# A minibinder against an Oceanospirillales immunity protein

How does a small protein hold on to an acidic surface that also carries aromatic and aliphatic side chains? Covering nonpolar groups is favorable, but any charged or polar group that loses its water along the way needs a new partner. That is the problem posed by this target, an Immunity MXAN-0049 protein domain-containing protein from Oceanospirillales, of which the sequence may represent a single domain.

Target: MKMYVLSADTNHYATFVPVDEDYDEVFGDLWCKGEELSANWPKPLEIELDEEDENKPVGDFGFLFSGSLVLSNRAKELLSGMLSAQDELMQLSLAGEDYWLLNIRNILNALNAEATEFNEVGLLVKRVFDSRLVSSSDFFKIEEDNKTYIYCSERAVDVMKASGLTGLVFEEVDVV

Starting 80-residue minibinder: MNKKIIQEQQFIVNNIELFPSISIIKIYFKEHKRFFAKFTKEELKEFLELQKRVVELGKEKGLYTEEEIEYLEEVGKIYQ

Predicted starting complex, target first:
């Protein structure tokens, strides 16, 4: 069984920022650390390309914030059937086109306790997943890395790779 | 917000081996710099010291290329 961590291909594709520098006064903390965002999402959040990336193409996937993904309509349609019930898609707007912020709220106890290594002060050094603990989930996060990374199943990766969608990099993670 | 940003940066320092490329560190920095205008001088100094620590750990542990290290150093200098 293979599992992956998702990363944005920031070398080839643009990243995004909110247009309004004070977006947090309306939308709050958008770090996607497990909180429900959809109930307090009053309007599409306007986004733009990061100034540094103006010469890069826009991918179907990208980062707005470290714990979340920006999805094109095509990416949203592809992934929506693979999400867990608590996961959310919030409306974004990029120059009048619909985009979506993916908020993964499926937080699993997914690490194999025997193989995972923590240092003397209890910080995670080596993450090893347990296939028995994640077998029904295509996308999830864990508490141990402060919900920073989105992890995904081989099934989800195969679907995304076959789609021709752009903007993601997949890195295999240790699984027992 | 400012405390959460500093705590997040401290988490990166404490768990540097979970960040094997600068891709996600760049995203964190882009996310955090938007709030720098709201930081006190002390908060900004604390954040930038933690960013410097990320660069030092990346060098010590051989995690990042010379180009990646140079990028992180140049970005950090902008806000000193």
């Amino acid at each position: 069984m293979k599992m992956y961590v998702l990363s944005a291909d920031t070398n080839h594709y643009a990243t995004f920022v909110p247009v309004d520098e004070d977006y947090d006064e309306v939308f709050g903390d958008l770090w996607c650390k497990g909180e429900e965002l959809s109930a307090n999402w009053p309007k599409p959040l306007e986004i733009e390309l990061d100034e540094e990336d103006e010469n890069k193409p826009v991918g179907d996937f990208g980062f707005l914030f470290s714990g979340s993904l920006v999805l094109s309509n095509r990416a949203k349609e592809l992934l929506s059937g693979m999400l867990s019930a608590q996961d959310e898609l919030m409306q974004l707007s990029l120059a009048g086109e619909d985009y979506w912020l993916l908020n993964i709220r499926n937080i699993l106890n997914a690490l194999n306790a025997e193989a995972t290594e923590f240092n003397e002060v209890g910080l995670l050094v080596k993450r090893v997943f347990d296939s028995r603990l994640v077998s029904s989930s295509d996308f999830f996060k864990i508490e141990e890395d402060n919900k920073t990374y989105i992890y995904c199943s081989e099934r989800a990766v195969d679907v995304m790779k076959a789609s021709g969608l752009t903007g993601l990099v997949f890195e295999e993670v240790d699984v027992v | 917000m400012n405390k959460k940003i500093i705590q997040e940066q401290q988490f990166i320092v404490n768990n540097i081996e979970l960040f094997p490329s600068i891709s996600i560190i760049k995203i964190y920095f882009k996310e955090h710099k938007r709030f720098f205008a709201k930081f006190t001088k002390e908060e900004l100094k604390e954040f930038l010291e933690l960013q410097k620590r990320v660069v030092e750990l990346g060098k010590e542990k051989g995690l990042y290329t010379e180009e990646e290290i140079e990028y992180l150093e140049e970005v950090g200098k902008i806000y000193q």

All structures and binding outcomes described here come from computation, and none is a measurement. Each trial makes one substitution in the reference, meaning the best design so far. The first reference is the starting design, which cannot be placed reliably on the target.

## Binder helices 1 and 2

The first trial, N14W in helix 1, is predicted to diminish binding. A small amide gives way to a large indole that could bury considerable surface, but neither version has a trustworthy position on the target, so no contact explains the loss.

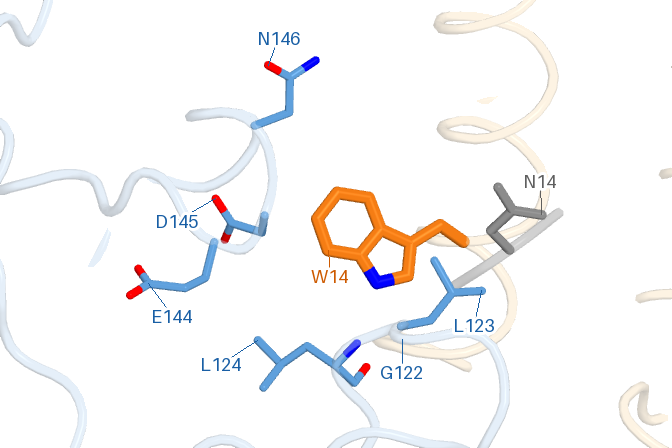
Close-up of N14W near target L123, L124, D145 and N146, with the old side chain in gray, the new one in orange and target residues in blue. Dashes in these pictures mark polar contacts in a single prediction; the text follows the consensus of the predictions, so the two can differ.

With K30Y in helix 2, the modelled interaction gets weaker. The placement stays uncertain, although removing a positive charge may be costly against so acidic a target.

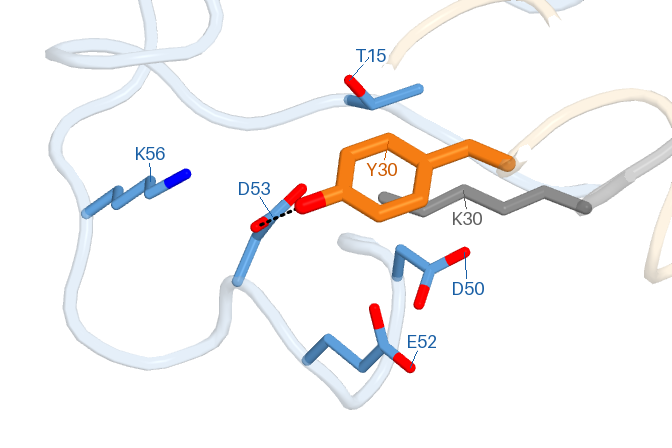
K30Y with target T15, D50, E52 and D53.

E8V, in helix 1, gives lower predicted affinity. There are no dependable contacts to compare. Valine lacks the charge of glutamate and is a poorer helix former, and either could matter.

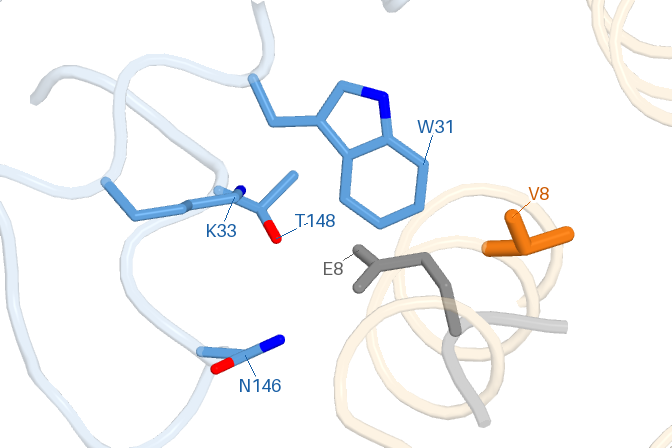
E8V with target W31, K33, N146 and T148.

The modelled interface deteriorates with I5V, also in helix 1. This removes just one carbon from a branched side chain, and with the docking unresolved the cause is unclear.

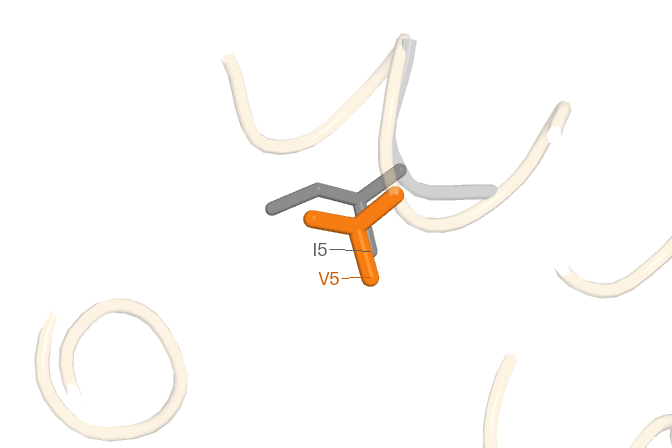
I5V, with the old binder laid onto the new pose and no target residue near enough to draw.

N14G lowers predicted affinity, and the binder remains without a defined site. Glycine may loosen helix 1, but that would not account for the tryptophan result at the same position.

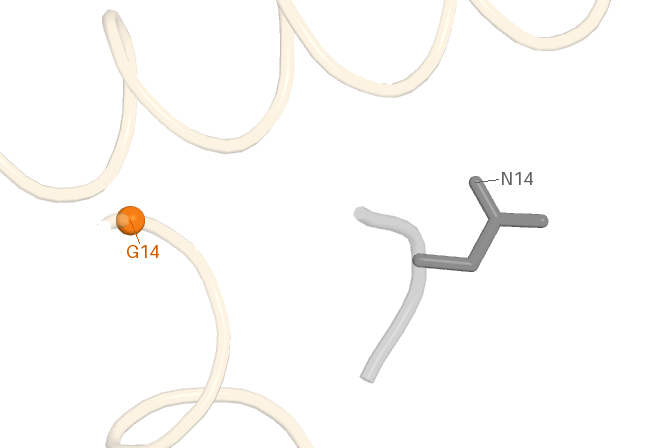
N14G after overlaying the old binder on the new pose, with no target residue in drawing range.

In helix 2, S23G weakens the modelled interaction. Losing the hydroxyl and gaining backbone freedom could destabilize the helix, an inference with no reliable contacts behind it.

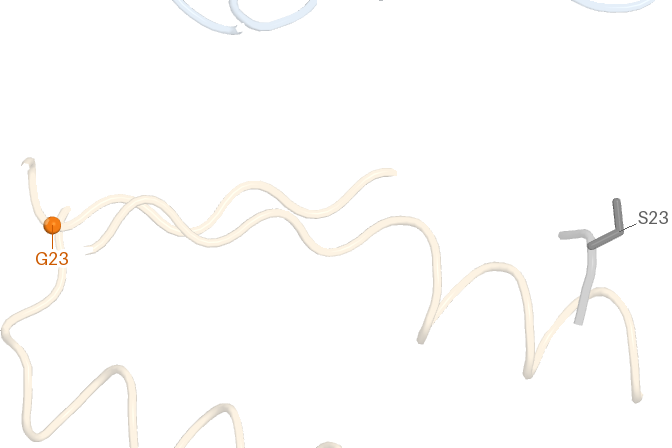
S23G, with the old binder superposed on the new pose and no target residue close enough to show.

F35P, further along helix 2, is predicted to diminish binding. Again the orientation is unsettled. Proline removes both an aromatic ring and the backbone NH that a helix uses for hydrogen bonding, so it may do harm in two ways.

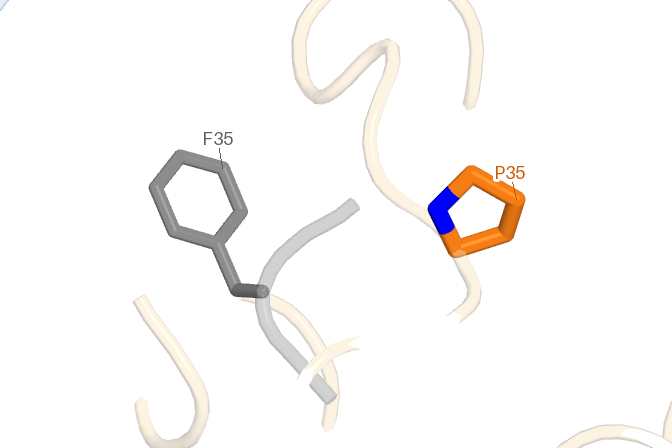
F35P, with the old binder aligned to the new pose and no target residue near enough to appear.

Predicted affinity is lower with I5F. Both a smaller and a larger hydrophobic side chain now trail isoleucine at this helix 1 position, which may reflect a shape preference, though the uncertain models cannot confirm it.

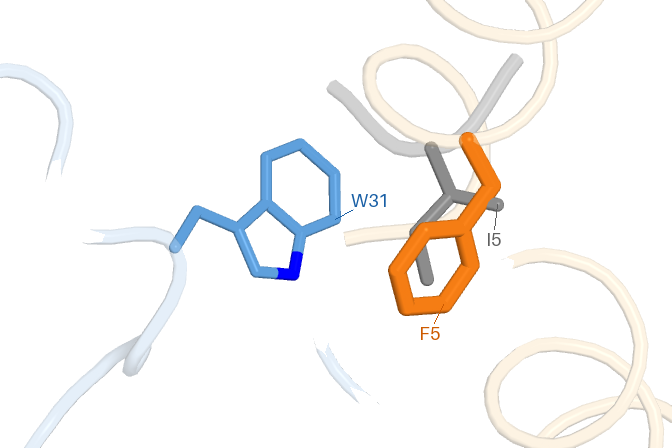
I5F with target W31.

## The connecting loop and its flanking helices

L18F, in the loop between the two helices, makes the modelled interaction weaker. A flat ring replaces a branched aliphatic group, but the position stays nonpolar, and no credible binding mode emerges to explain the difference.

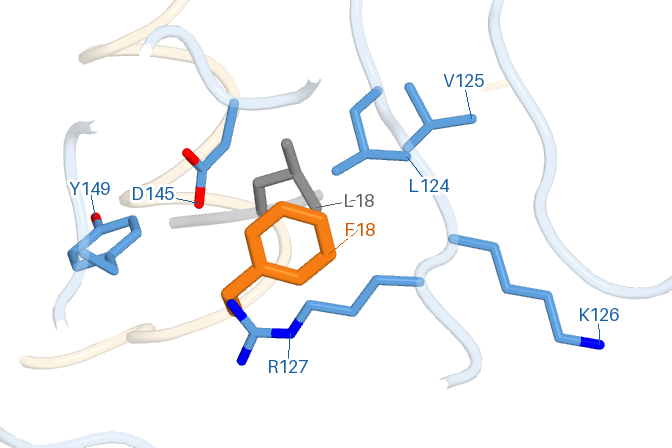
L18F with target L124, V125, R127, D145 and Y149.

With L18E the modelled interface deteriorates. This version adds negative charge and is just as hard to place. Taken with the phenylalanine result, it suggests that leucine's shape and nonpolar character may both be useful.

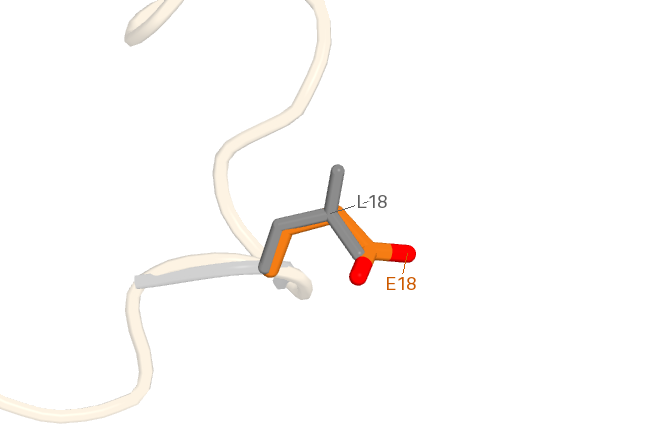
L18E, with the old binder laid over the new pose and no target residue within drawing range.

I27Y, in helix 2, is predicted to reduce binding. Tyrosine brings a bulky ring and a hydroxyl to an aliphatic position, but without a settled complex neither can be tied to a particular clash.

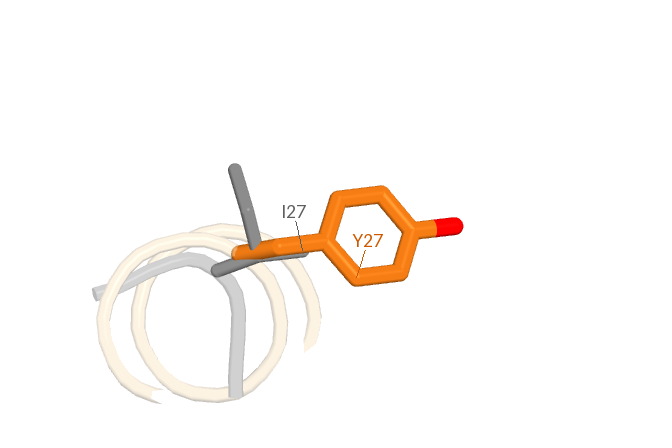
I27Y after superposing the old binder on the new pose, with no target residue close enough to draw.

Back in helix 1, N14F gives lower predicted affinity and leaves the docking ambiguous. Asparagine thus does better than two aromatics and glycine, for reasons these models do not reveal. The starting design remains the reference.

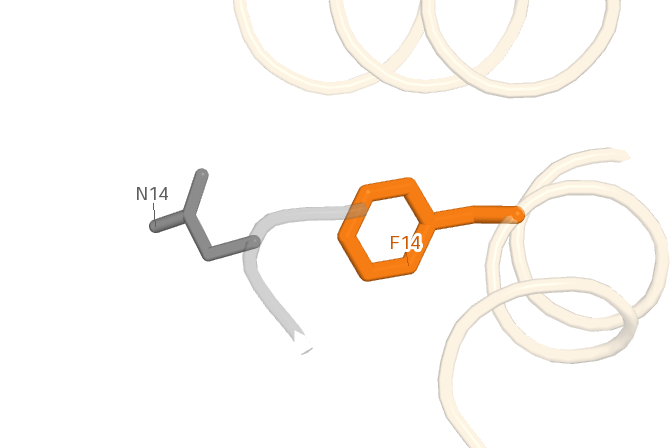
N14F, with the old binder overlaid on the new pose and no target residue near enough to show.

## The middle of helix 2

I27L is predicted to boost binding. The isoleucine version has no reliable placement, whereas L27 rests against target T15 and the strand residues F63 and F65. The two side chains are isomers, but leucine branches one carbon further from the backbone and is more comfortable in a helix. It plausibly fits against the phenylalanine rings in a way that neither isoleucine nor the larger tyrosine can. I27L is carried forward into the reference.

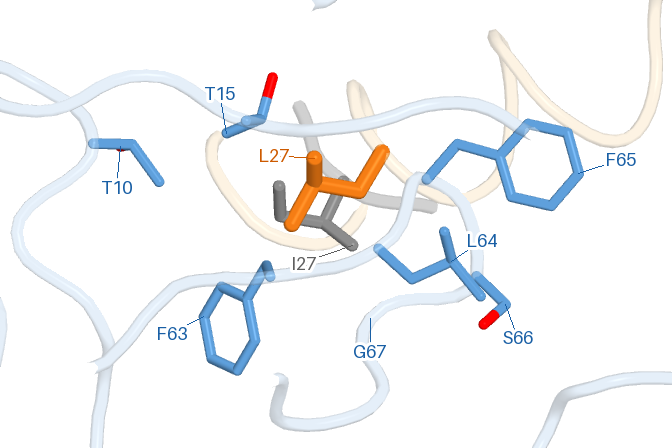
I27L with target T15, F63, L64 and F65.

Made on that background, E31Q makes the modelled interaction much stronger. Binder E31 hydrogen-bonds to target Y23 and W31 and lies against target W31, F65 and S66. Q31 instead hydrogen-bonds to the backbone of target F16 and L64, and touches V17, L64 and F65.

The shape hardly changes, but the chemistry does. A carboxylate only accepts hydrogen bonds and is expensive to bury, while a neutral amide both donates and accepts. Glutamine can therefore pair with backbone groups on the target's strands, which is the likely source of the gain. Removing a negative charge may also help.

Other contacts shift as well. Binder I24 gains target Y149, L27 trades target T15 for L64, and binder Y28 reaches target F65. In helix 1, I5 leaves target W31 and E8 loses its hydrogen bond to target N146. The reference now carries I27L and E31Q.

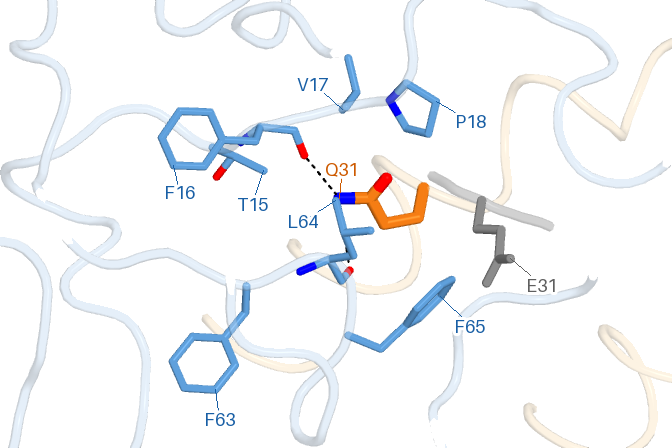
E31Q with target F16, V17, L64 and F65.

With H32Y, the modelled interface improves. Binder H32 sits against target W31 and F65 and hydrogen-bonds to the tryptophan. Y32 keeps both neighbors but gives up the hydrogen bond, so its larger ring probably compensates by covering the aromatic patch better. Binder Y28 also gains contact with target W31, while binder M1 moves from target D24 to F65, and K4 from target W31 to D29. These adjustments may contribute too, and the substitution is kept.

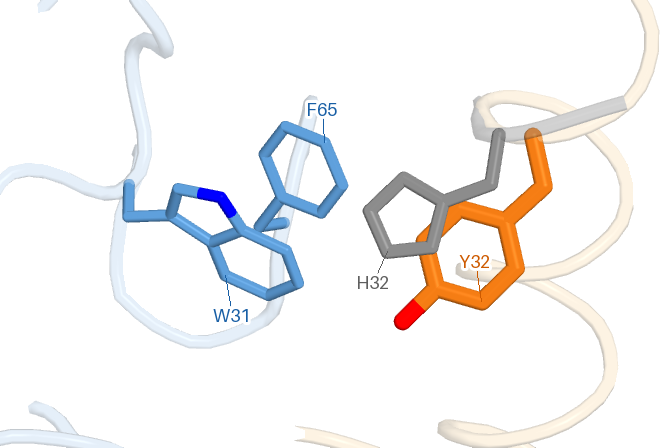
H32Y with target W31 and F65.

## What the target wants

The best design combines I27L, E31Q and H32Y. Its predicted binding is far stronger than that of the start, and its interface is modelled with confidence.

Final sequence: MNKKIIQEQQFIVNNIELFPSISIIKLYFKQYKRFFAKFTKEELKEFLELQKRVVELGKEKGLYTEEEIEYLEEVGKIYQ

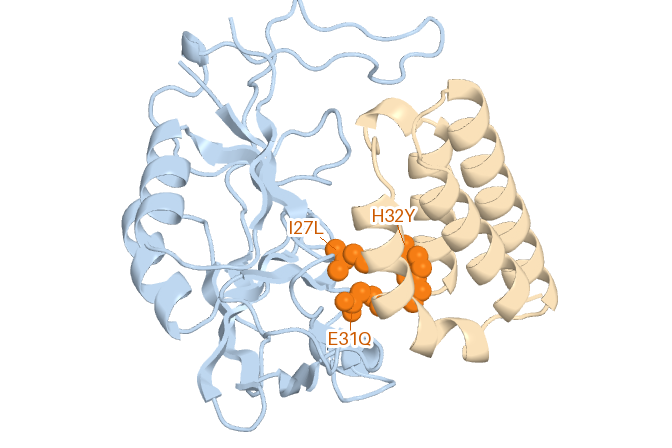
The whole final complex, with the target in pale blue, the binder in pale orange and the side chains that differ from the start as orange spheres.

The predictions favor a helix laid across target F63, L64, F65 and W31. Binder position 27 does best with leucine against the strand residues, position 31 with a neutral amide that bonds to the backbone of target F16 and L64, and position 32 with tyrosine against target W31 and F65. Binder Y28, never varied, joins this aromatic cluster and hydrogen-bonds to target S66.

Around that center, the model pairs positive side chains with the target's acidic loops. Binder K30 forms salt bridges with target D50, E52 and D53, binder K33 with D50, E51 and E52, K38 with D22, and K4 with D29. Binder E8 makes the reverse pairing with target K33. Nonpolar contacts extend the interface, with binder L18 against target L124, R127 and D145, and binder F35 against target Y23 and D24.

The predictions disfavor glutamate at binder position 31 and isoleucine or tyrosine at 27. They also argue against glycine at 14 or 23, proline at 35, aromatics at 5, 14, 18 or 30, valine at 5 or 8, and glutamate at 18. That second group was tested only on a binder with no settled position, so it is weaker guidance than the modelled preference for leucine, glutamine and tyrosine in helix 2.